The target was a colicin immunity domain-containing protein from Hymenobacter, possibly a single domain of it: MNEANYRPIIEAYLGQQLSVDAYITAFMRQWKNDRDAQQPTSQQTTSDTLFARMMDRLFTSCDCYDENPEGPVGISESTLRDEVALFHPILWD

The starting binder was a nanobody (VHH): QVQLQESGGGLVQAGGSLRLSCAASGGILSVFDVGWFRQAPGKEREFVAASSWNGGSTYYADSVRGRFTISRDNAKNTVYLEMNSLKPEDTAVYYCAASVHPIDPDTDLEDIEFWGQGTQVTVSS

Co-folded model of the target and the binder:
Amino acid sequence: MNEANYRPIIEAYLGQQLSVDAYITAFMRQWKNDRDAQQPTSQQTTSDTLFARMMDRLFTSCDCYDENPEGPVGISESTLRDEVALFHPILWD
Amino acid sequence: QVQLQESGGGLVQAGGSLRLSCAASGGILSVFDVGWFRQAPGKEREFVAASSWNGGSTYYADSVRGRFTISRDNAKNTVYLEMNSLKPEDTAVYYCAASVHPIDPDTDLEDIEFWGQGTQVTVSS
């Protein structure tokens, strides 16, 4: 199930049990696995869910992460962590 | 931090069976690839078995294929190694391992994030 696959990753990161690099690895791995399992054969309606859109946003933030952000591209870990922390209660509270 | 604790080791006669357990605390094993490694005296630590984070793949060293079975119980946050038809050459300290990176026969041991303390398995002839 899509939420059950992401919740442990997000909560482990917020609970400081994963480094930012381990979080990014686990999150992007799950996201790519879900994308690759979702072949366009018939039904695409589940890709429009609020949950799916929020995971797409977090994937983009993982992709933009830069340990040493310079210029207009790249986000810091504090920005990434704050975003994950904002999403958690929306999803599971 | 994730902590791994092995149990179930001991002394067994050749041809016997043991079941190793590895319980995790401080984190959820379903986030990780998990595996078992072993180290005999005077030898390097070697790969035994692994189970991918999503359950899609399992790997076994050639020396244990058909005799050992890795499994996990995410509800109990535990991974198991069922060892059957044990041989004296299986004598080693067995280590549980967890990583967000793949664990397979080609894995560099330095890339593994979490190790257990090890449990001794001794197979007498």

The site on the target comprised the helical residues Asn5, Pro8, Ile9, Ala12, Gly15, Ala22, Thr25, Ala26, Arg29, Gln30 and Asn33, and the loop residues Gln17 and Leu18. Numbering is sequential along each chain, with no antibody scheme applied. All structures and effects described here came from a structure prediction model, and real binding may differ.

In the starting binder's CDR1, Val31 packed against target Pro8 and Ile9, and Phe32 against target Leu18. Trp53 in CDR2 lay across target Arg29, Gln30 and Asn33. In CDR3, Val100 rested on target Ala22 and Thr25, the latter also met by binder His101. The backbones of both valines hydrogen-bonded to target Arg29. This design served as the reference until a candidate surpassed it, and all mutations were in the binder.

For the Ser30Met+Phe32Ile+Phe114Thr candidate, the predicted interface with the target was worse. Of the three original residues, only Phe32 had made a steady contact, with target Leu18. The candidate could not be placed reliably on the target, and no single mutation could be blamed.

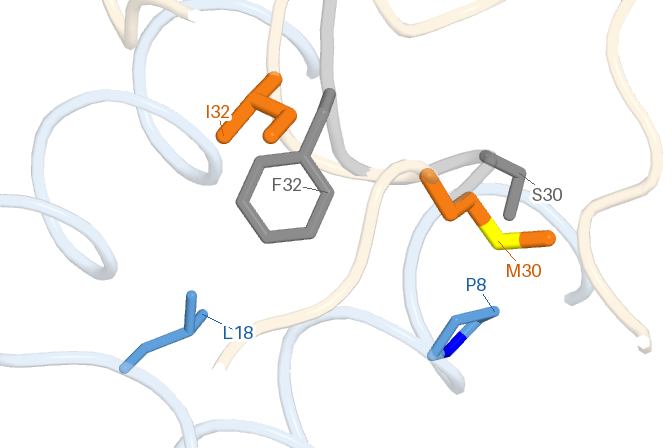
Ser30Met and Phe32Ile near target Pro8 and Leu18, with old side chains in gray, new ones in orange and target residues in blue. In every panel, a dashed line is a polar contact in that particular model; the discussion ignores those that don't recur across predictions.

For binding to the target, Ile28Phe+Val100Thr+Phe114Arg was predicted to be detrimental. No dependable complex emerged. Threonine keeps the shape of valine but swaps a methyl for a hydroxyl, which may have suited the packing on target Ala22 and Thr25 less well, although the other two mutations could also have contributed.

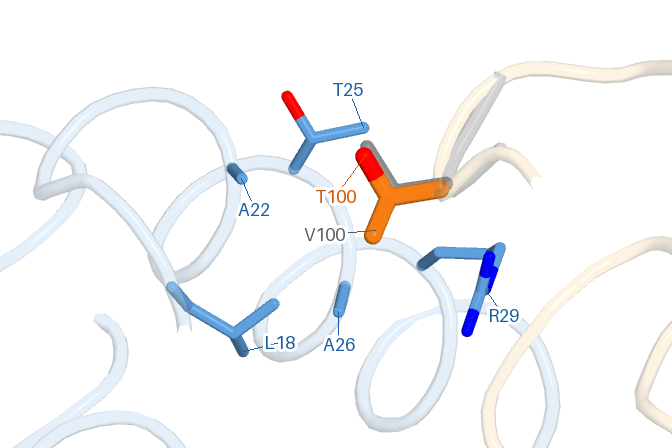
Val100Thr, overlaid on the reference pose, with target Leu18, Ala22, Thr25, Ala26 and Arg29.

With Gly27Asn+Phe32Gln+Phe114Tyr, the binder appeared in the model to bind less tightly. Its position on the target became uncertain. A polar amide replaced the ring that had covered target Leu18, and binder Gly27, which had grazed target Gln17, gained a side chain that may have restricted CDR1.

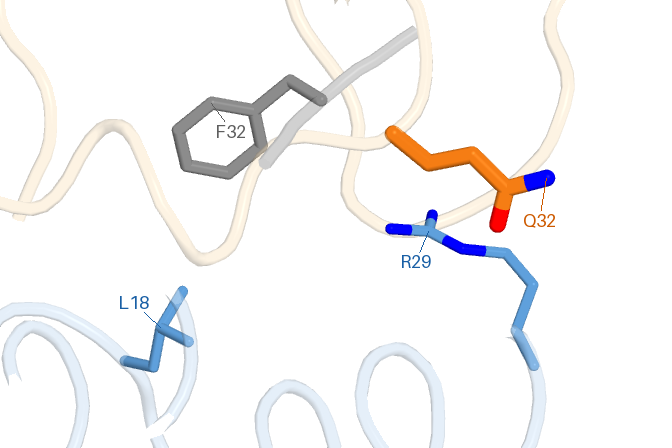
Phe32Gln, overlaid on the reference pose, with target Leu18 and Arg29.

When Gly27Arg+Phe32Ile+Val100Leu was introduced, the expected binding was poorer. Two packing residues changed together, and no clear binding mode remained. Leucine reaches further than valine and may have crowded target Ala22 and Thr25, but its effect was not isolated.

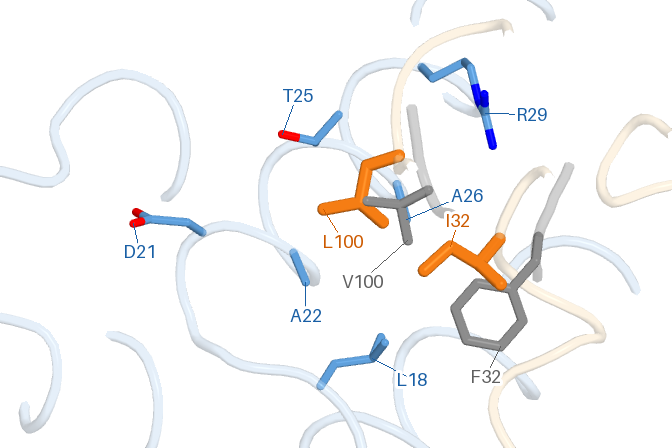
Val100Leu and Phe32Ile with target Leu18, Ala22, Thr25, Ala26 and Arg29.

The Gly27Ser+Ser30Thr+Asn54Val candidate formed a weaker predicted interface. Binder Gly27 and Asn54 in CDR2 had only brushed target Gln17 and Asn33, respectively, so lost contacts hardly explained why the model could no longer settle on a pose. Glycine and asparagine both accommodate tight turns, and loop shape may have suffered.

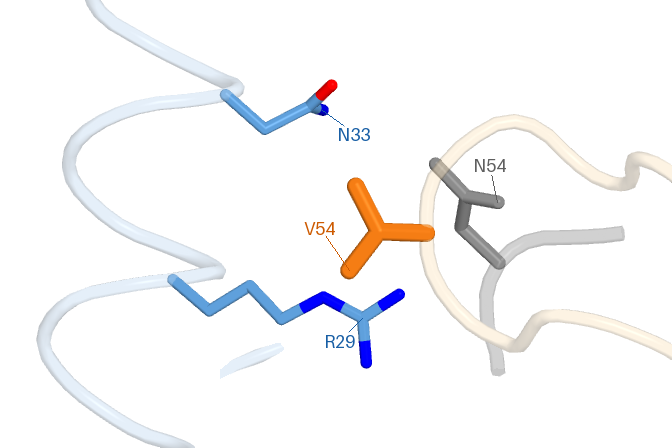
Asn54Val beside target Arg29 and Asn33.

Ile28Tyr was predicted to be neutral for binding. Whereas the CDR1 isoleucine had no consistent partner, the tyrosine packed against target Pro8. Aromatic rings often stack well on proline, but this added contact brought no evident benefit, and the mutation was not kept.

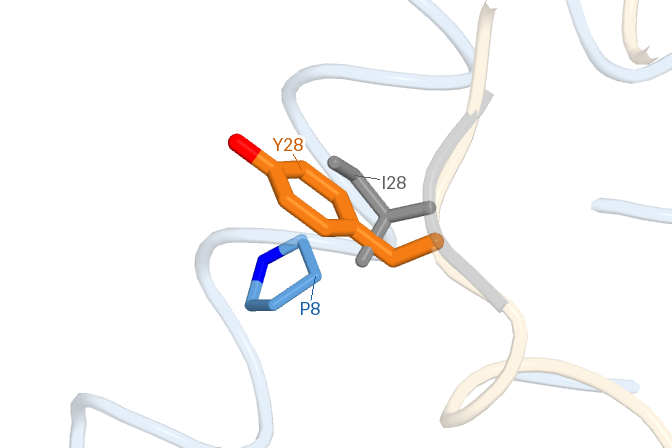
Ile28Tyr next to target Pro8.

With Gly27Tyr+Ser30Leu+Val31Leu, the modelled binder held the target less tightly. All three CDR1 residues grew, and the placement became unreliable. Val31 had both packed on target Pro8 and Ile9 and offered its backbone to target Arg29, an arrangement that a longer side chain might have disturbed.

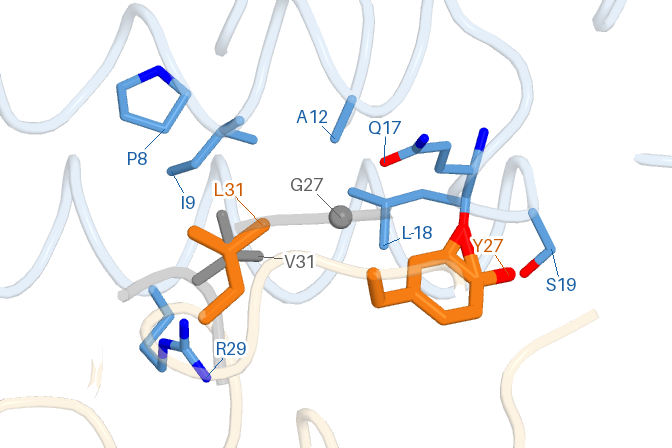
Val31Leu and Gly27Tyr with target Pro8, Ile9, Ala12, Gln17, Leu18 and Arg29.

After Gly27Thr+Ser30Ile+Asn54Gly, binding was expected to be poorer. The complex was ill defined, although the replaced residues had at most skimmed target Gln17 and Asn33. The contacts offered no explanation, though two new β-branched residues could have altered the conformation of CDR1.

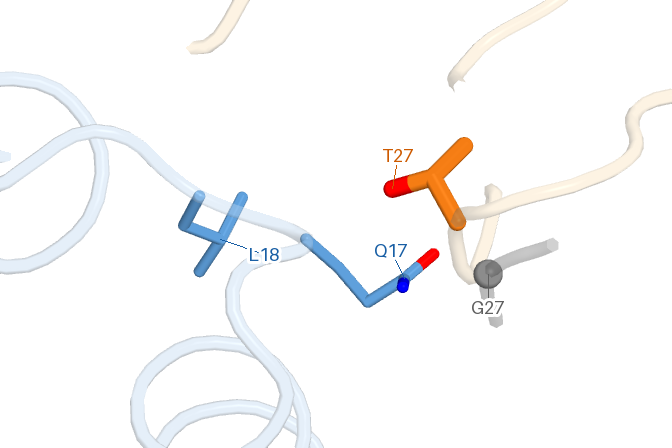
Gly27Thr near target Gln17 and Leu18.

For Gly26Glu+Gly27His+Glu113Ile, the computed interface was about as good as that of the reference. In CDR3, Ile113 made a hydrophobic contact with target Leu18, where the glutamate had only grazed target Ala22. Both glycines had lightly touched target Gln17; Glu26 now had no steady partner, and His27 brushed target Ala4 and Pro8. Binder Val2 and Phe114 also engaged target Gln17, and binder Val100 reached target Ala26. The candidate was not adopted, but it showed that Gly27 was replaceable.

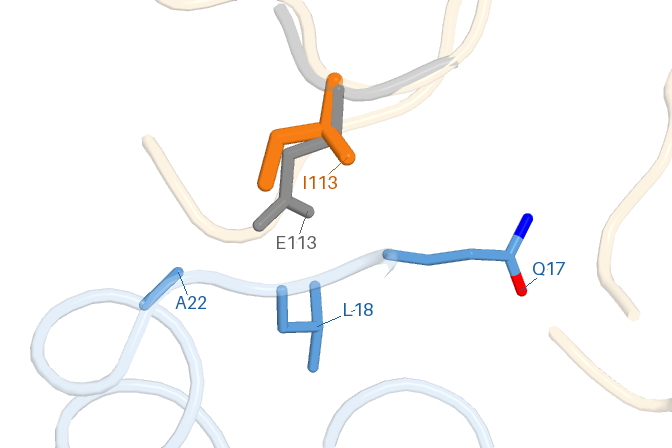
Glu113Ile with target Gln17, Leu18 and Ala22, the reference binder being overlaid on the new pose.

Gly27Arg+Ser30Asn+Val31Glu was detrimental to predicted binding. The model found no convincing arrangement of the two chains. Bringing a carboxylate against the nonpolar target Pro8 and Ile9 would carry a desolvation cost, making Val31Glu a plausible but unproven cause.

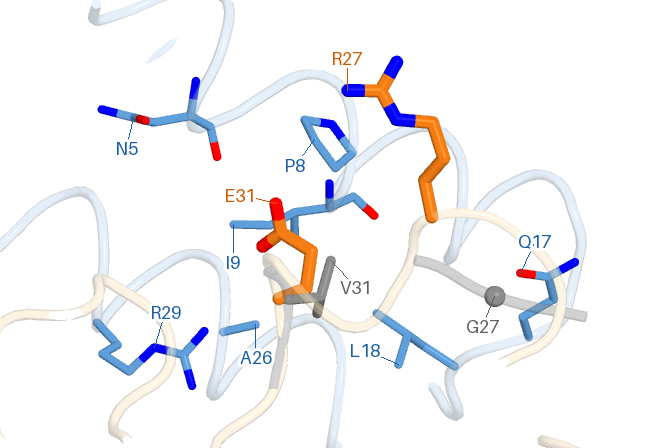
Val31Glu and Gly27Arg, overlaid on the reference pose, with target Pro8, Ile9, Gln17, Leu18 and Arg29.

With Ser30Gly+Phe32Leu+Phe114Tyr, the binder appeared in the model to bind just as tightly. Leu32 gave up the ring's packing on target Leu18 and only grazed target Arg29, while binder Ile28 now packed on target Ala12 and Leu18, perhaps compensating. Tyr114 lightly touched target Gln17 and Leu18, and binder position 30 still had no stable contact. The reference was retained.

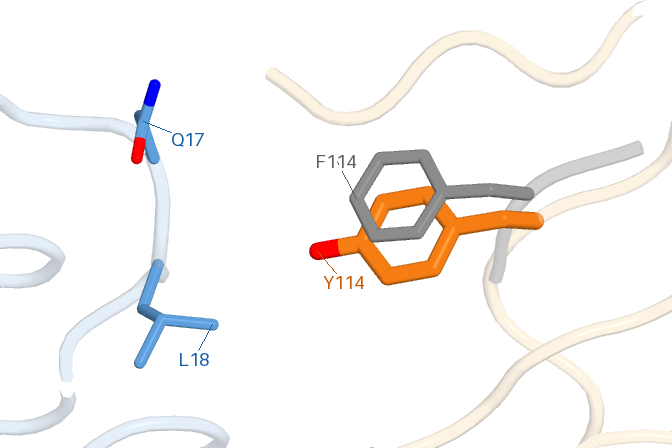
Phe114Tyr beside target Gln17 and Leu18.

When Trp53Ser was made alone, the predicted binding was poorer. The indole had spread over target Arg29, Gln30 and Asn33, and without it no reliable pose was found. A broad aromatic face suits the long side chains of arginine and glutamine, and serine was presumably too small to cover them.

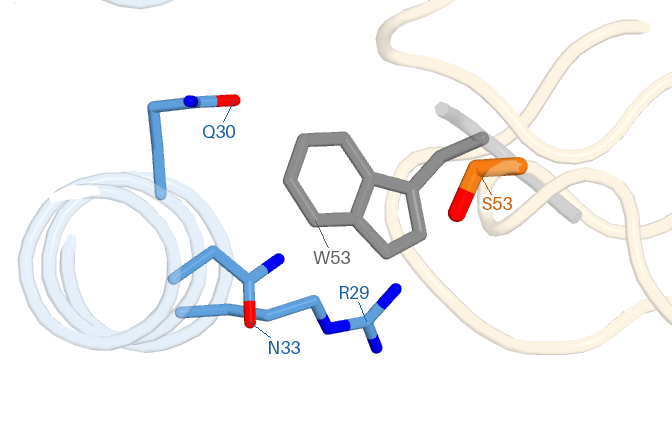
Trp53Ser with target Arg29, Gln30 and Asn33.

The Ile28Met+Val31Ile+Trp53Glu candidate also had a worse predicted interface. Glutamate might in principle have paired with target Arg29, yet no well-defined complex formed. This agreed with a need for the tryptophan's surface, although enlarging binder Val31 against target Pro8 and Ile9 may have contributed.

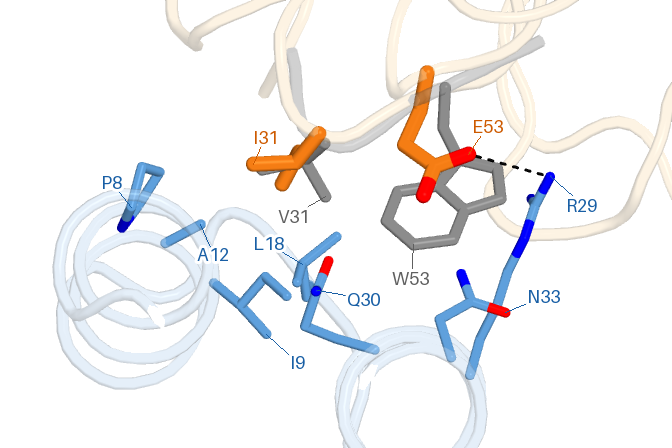
Val31Ile and Trp53Glu with target Pro8, Ile9, Arg29, Gln30 and Asn33.

Val31Phe on its own was predicted to be detrimental. The valine's fit against target Pro8 and Ile9 gave way to an uncertain placement. Since hydrophobicity was preserved, the likelier problem was bulk, which could also have displaced the backbone from target Arg29.

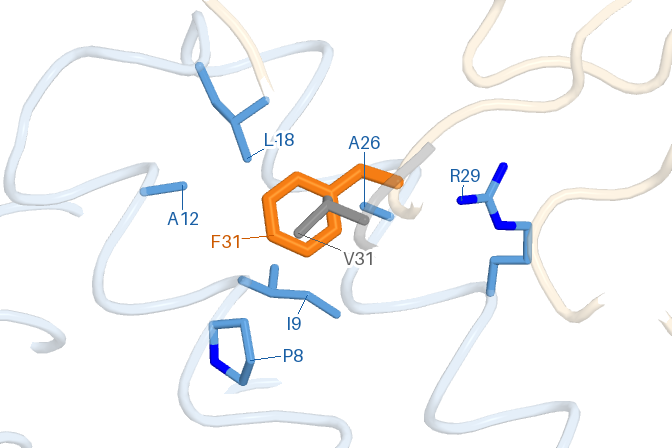
Val31Phe among target Pro8, Ile9, Ala12, Leu18, Ala26 and Arg29.

With Phe32Ile alone, the binder was predicted to bind far more tightly, and this candidate became the reference. The isoleucine left target Leu18 and merely brushed target Arg29, but the whole pose shifted. Binder Gln1 now packed on target Gln17, to which the backbone of binder Val2 hydrogen-bonded. Binder Val31 exchanged target Pro8 for Asn5, and binder Trp53 lost target Gln30. Removing the ring probably let the nanobody seat itself better, although leucine, in a combination, had not done as much. The two earlier candidates containing Phe32Ile had evidently been held back by their accompanying mutations.

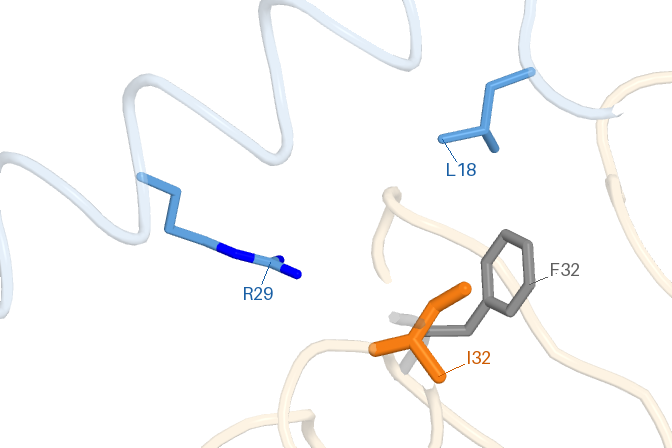
Phe32Ile with target Leu18 and Arg29.

When Gly26Ser+Val31Asn+Pro102Glu was added, the expected binding was better, and the reference changed again. Asn31 kept the valine's contacts with target Asn5, Ile9 and Arg29, and its compact amide added hydrogen bonds to target Gln30 and the backbone of target Asn5. Ser26, like the glycine, grazed target Pro8, and binder position 102 in CDR3 remained without a steady partner. Elsewhere, binder Gln1 hydrogen-bonded to the backbone of target Gly15 and binder Ile28 packed on target Ile9, while binder Asp33 lost a salt bridge to target Arg29. The gain could not be assigned to one mutation.

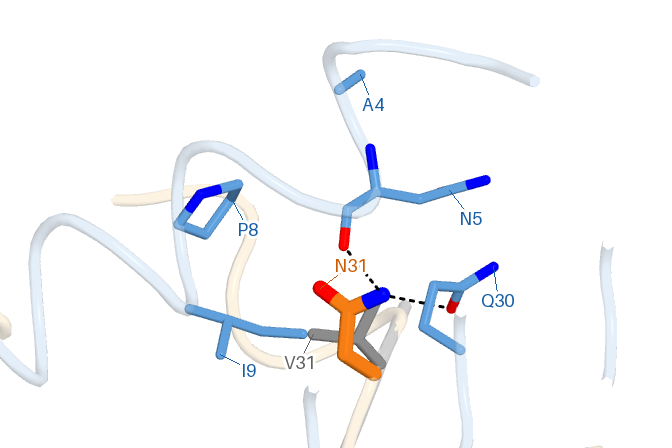
Val31Asn with target Ala4, Asn5, Pro8, Ile9 and Gln30.

For Asn31Val+Val34Ala+Glu113Asn, the predicted interface was better still, and the candidate was carried forward. The restored valine kept the packing on target Asn5 and Ile9 and the backbone bond to target Arg29, so the asparagine's extra hydrogen bonds seemed dispensable. Binder position 34 had no steady target contact before or after. Asn113 packed on target Leu18 as the glutamate had, but without placing a charge beside that nonpolar side chain. This may have helped, though the contacts did not account for the improvement.

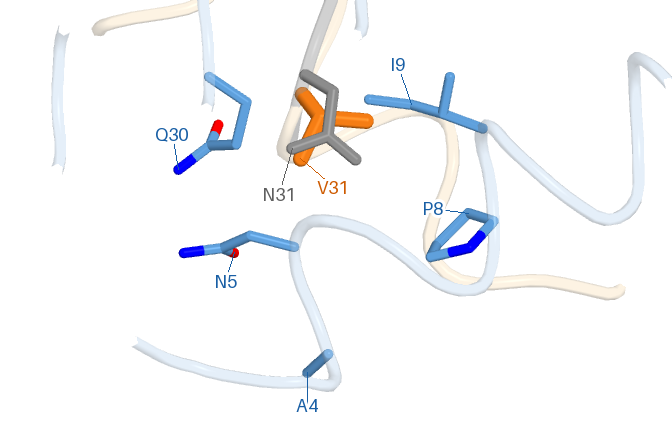
Asn31Val with target Ala4, Asn5, Pro8, Ile9 and Gln30.

Ser26Ala+Val31Tyr+Phe114Arg was predicted to be strongly detrimental, and was discarded. No trustworthy complex remained. Tyrosine brought a large ring to the valine's place against target Asn5 and Ile9, recalling Val31Phe. Arginine introduced a charge where binder Phe114 had by now come to pack on target Gln17 and Leu18. Either seemed a likelier cause than the change at Ser26, which had only skimmed target Pro8.

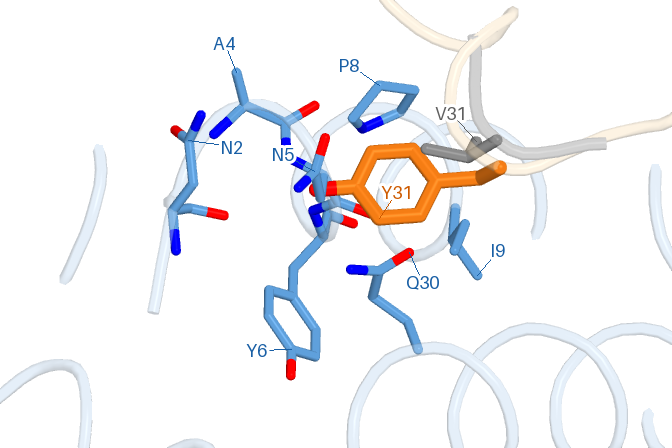
Val31Tyr, overlaid on the reference pose, with target Asn5, Tyr6, Pro8, Ile9 and Gln30.

With Val100Leu+Asn113Gln+Phe114Tyr, the modelled binder held the target far less tightly, and the reference stood. Three CDR3 contact residues were enlarged at once, and the binding mode became indeterminate. Val100 had fitted against target Ala22, Thr25 and Ala26, Asn113 against target Leu18, and Phe114 against target Gln17 and Leu18. Even conservative additions may have overfilled this surface.

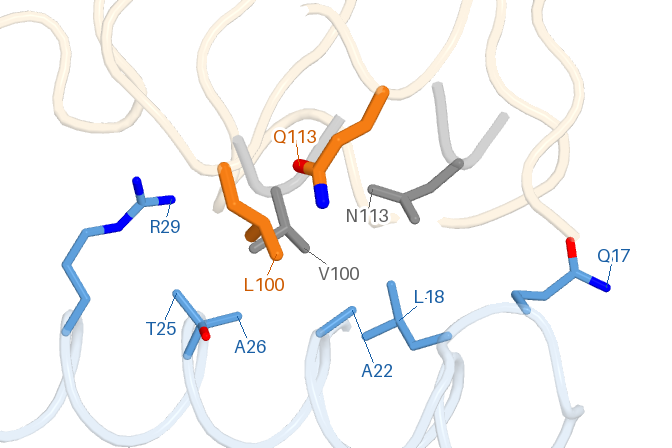
Val100Leu and Asn113Gln with target Gln17, Leu18, Ala22, Thr25, Ala26 and Arg29.

The best design overall carried Gly26Ser+Phe32Ile+Val34Ala+Pro102Glu+Glu113Asn relative to the start. It had a confidently modelled interface and far better predicted binding, and its sequence was: QVQLQESGGGLVQAGGSLRLSCAASSGILSVIDAGWFRQAPGKEREFVAASSWNGGSTYYADSVRGRFTISRDNAKNTVYLEMNSLKPEDTAVYYCAASVHEIDPDTDLEDINFWGQGTQVTVSS

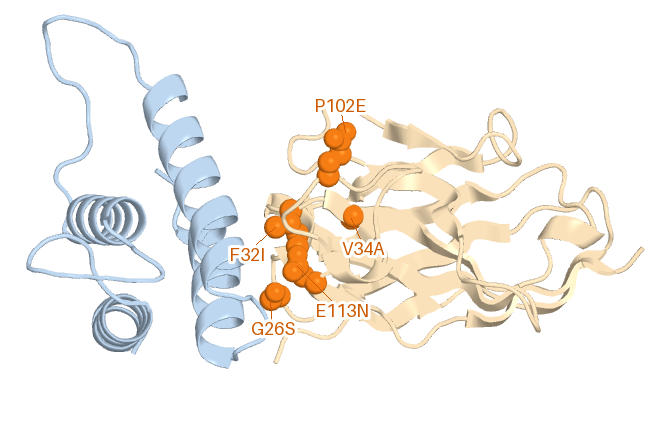
The whole final complex, with the target in pale blue, the binder in pale orange and side chains that differ from the start as orange spheres.

Against this target, the predictions favored compact residues at binder positions 31 and 100, whose backbones both hydrogen-bonded to target Arg29. Valine served at both, packing on target Asn5 and Ile9 from position 31, where asparagine was also accommodated, and on target Ala22, Thr25 and Ala26 from position 100, beside binder His101. They favored the broad ring of Trp53 over target Arg29 and Asn33, but isoleucine rather than phenylalanine at binder position 32, the only mutation shown to help on its own. In the resulting pose, binder Ile28 covered target Pro8 and Ile9, the framework residues Gln1 and Val2 hydrogen-bonded to the target at Gly15 and Gln17, and the uncharged Asn113 and aromatic Phe114 lay against target Leu18.

The predictions argued most directly against an aromatic ring at binder position 31 and against reducing Trp53 to a small polar residue. Replacing Val100, or placing arginine at position 114, was also unfavorable, though only ever tested in combination. Added contacts did not reliably improve predicted binding, and the clearest gain came from a smaller side chain that apparently allowed the rest of the nanobody to fit.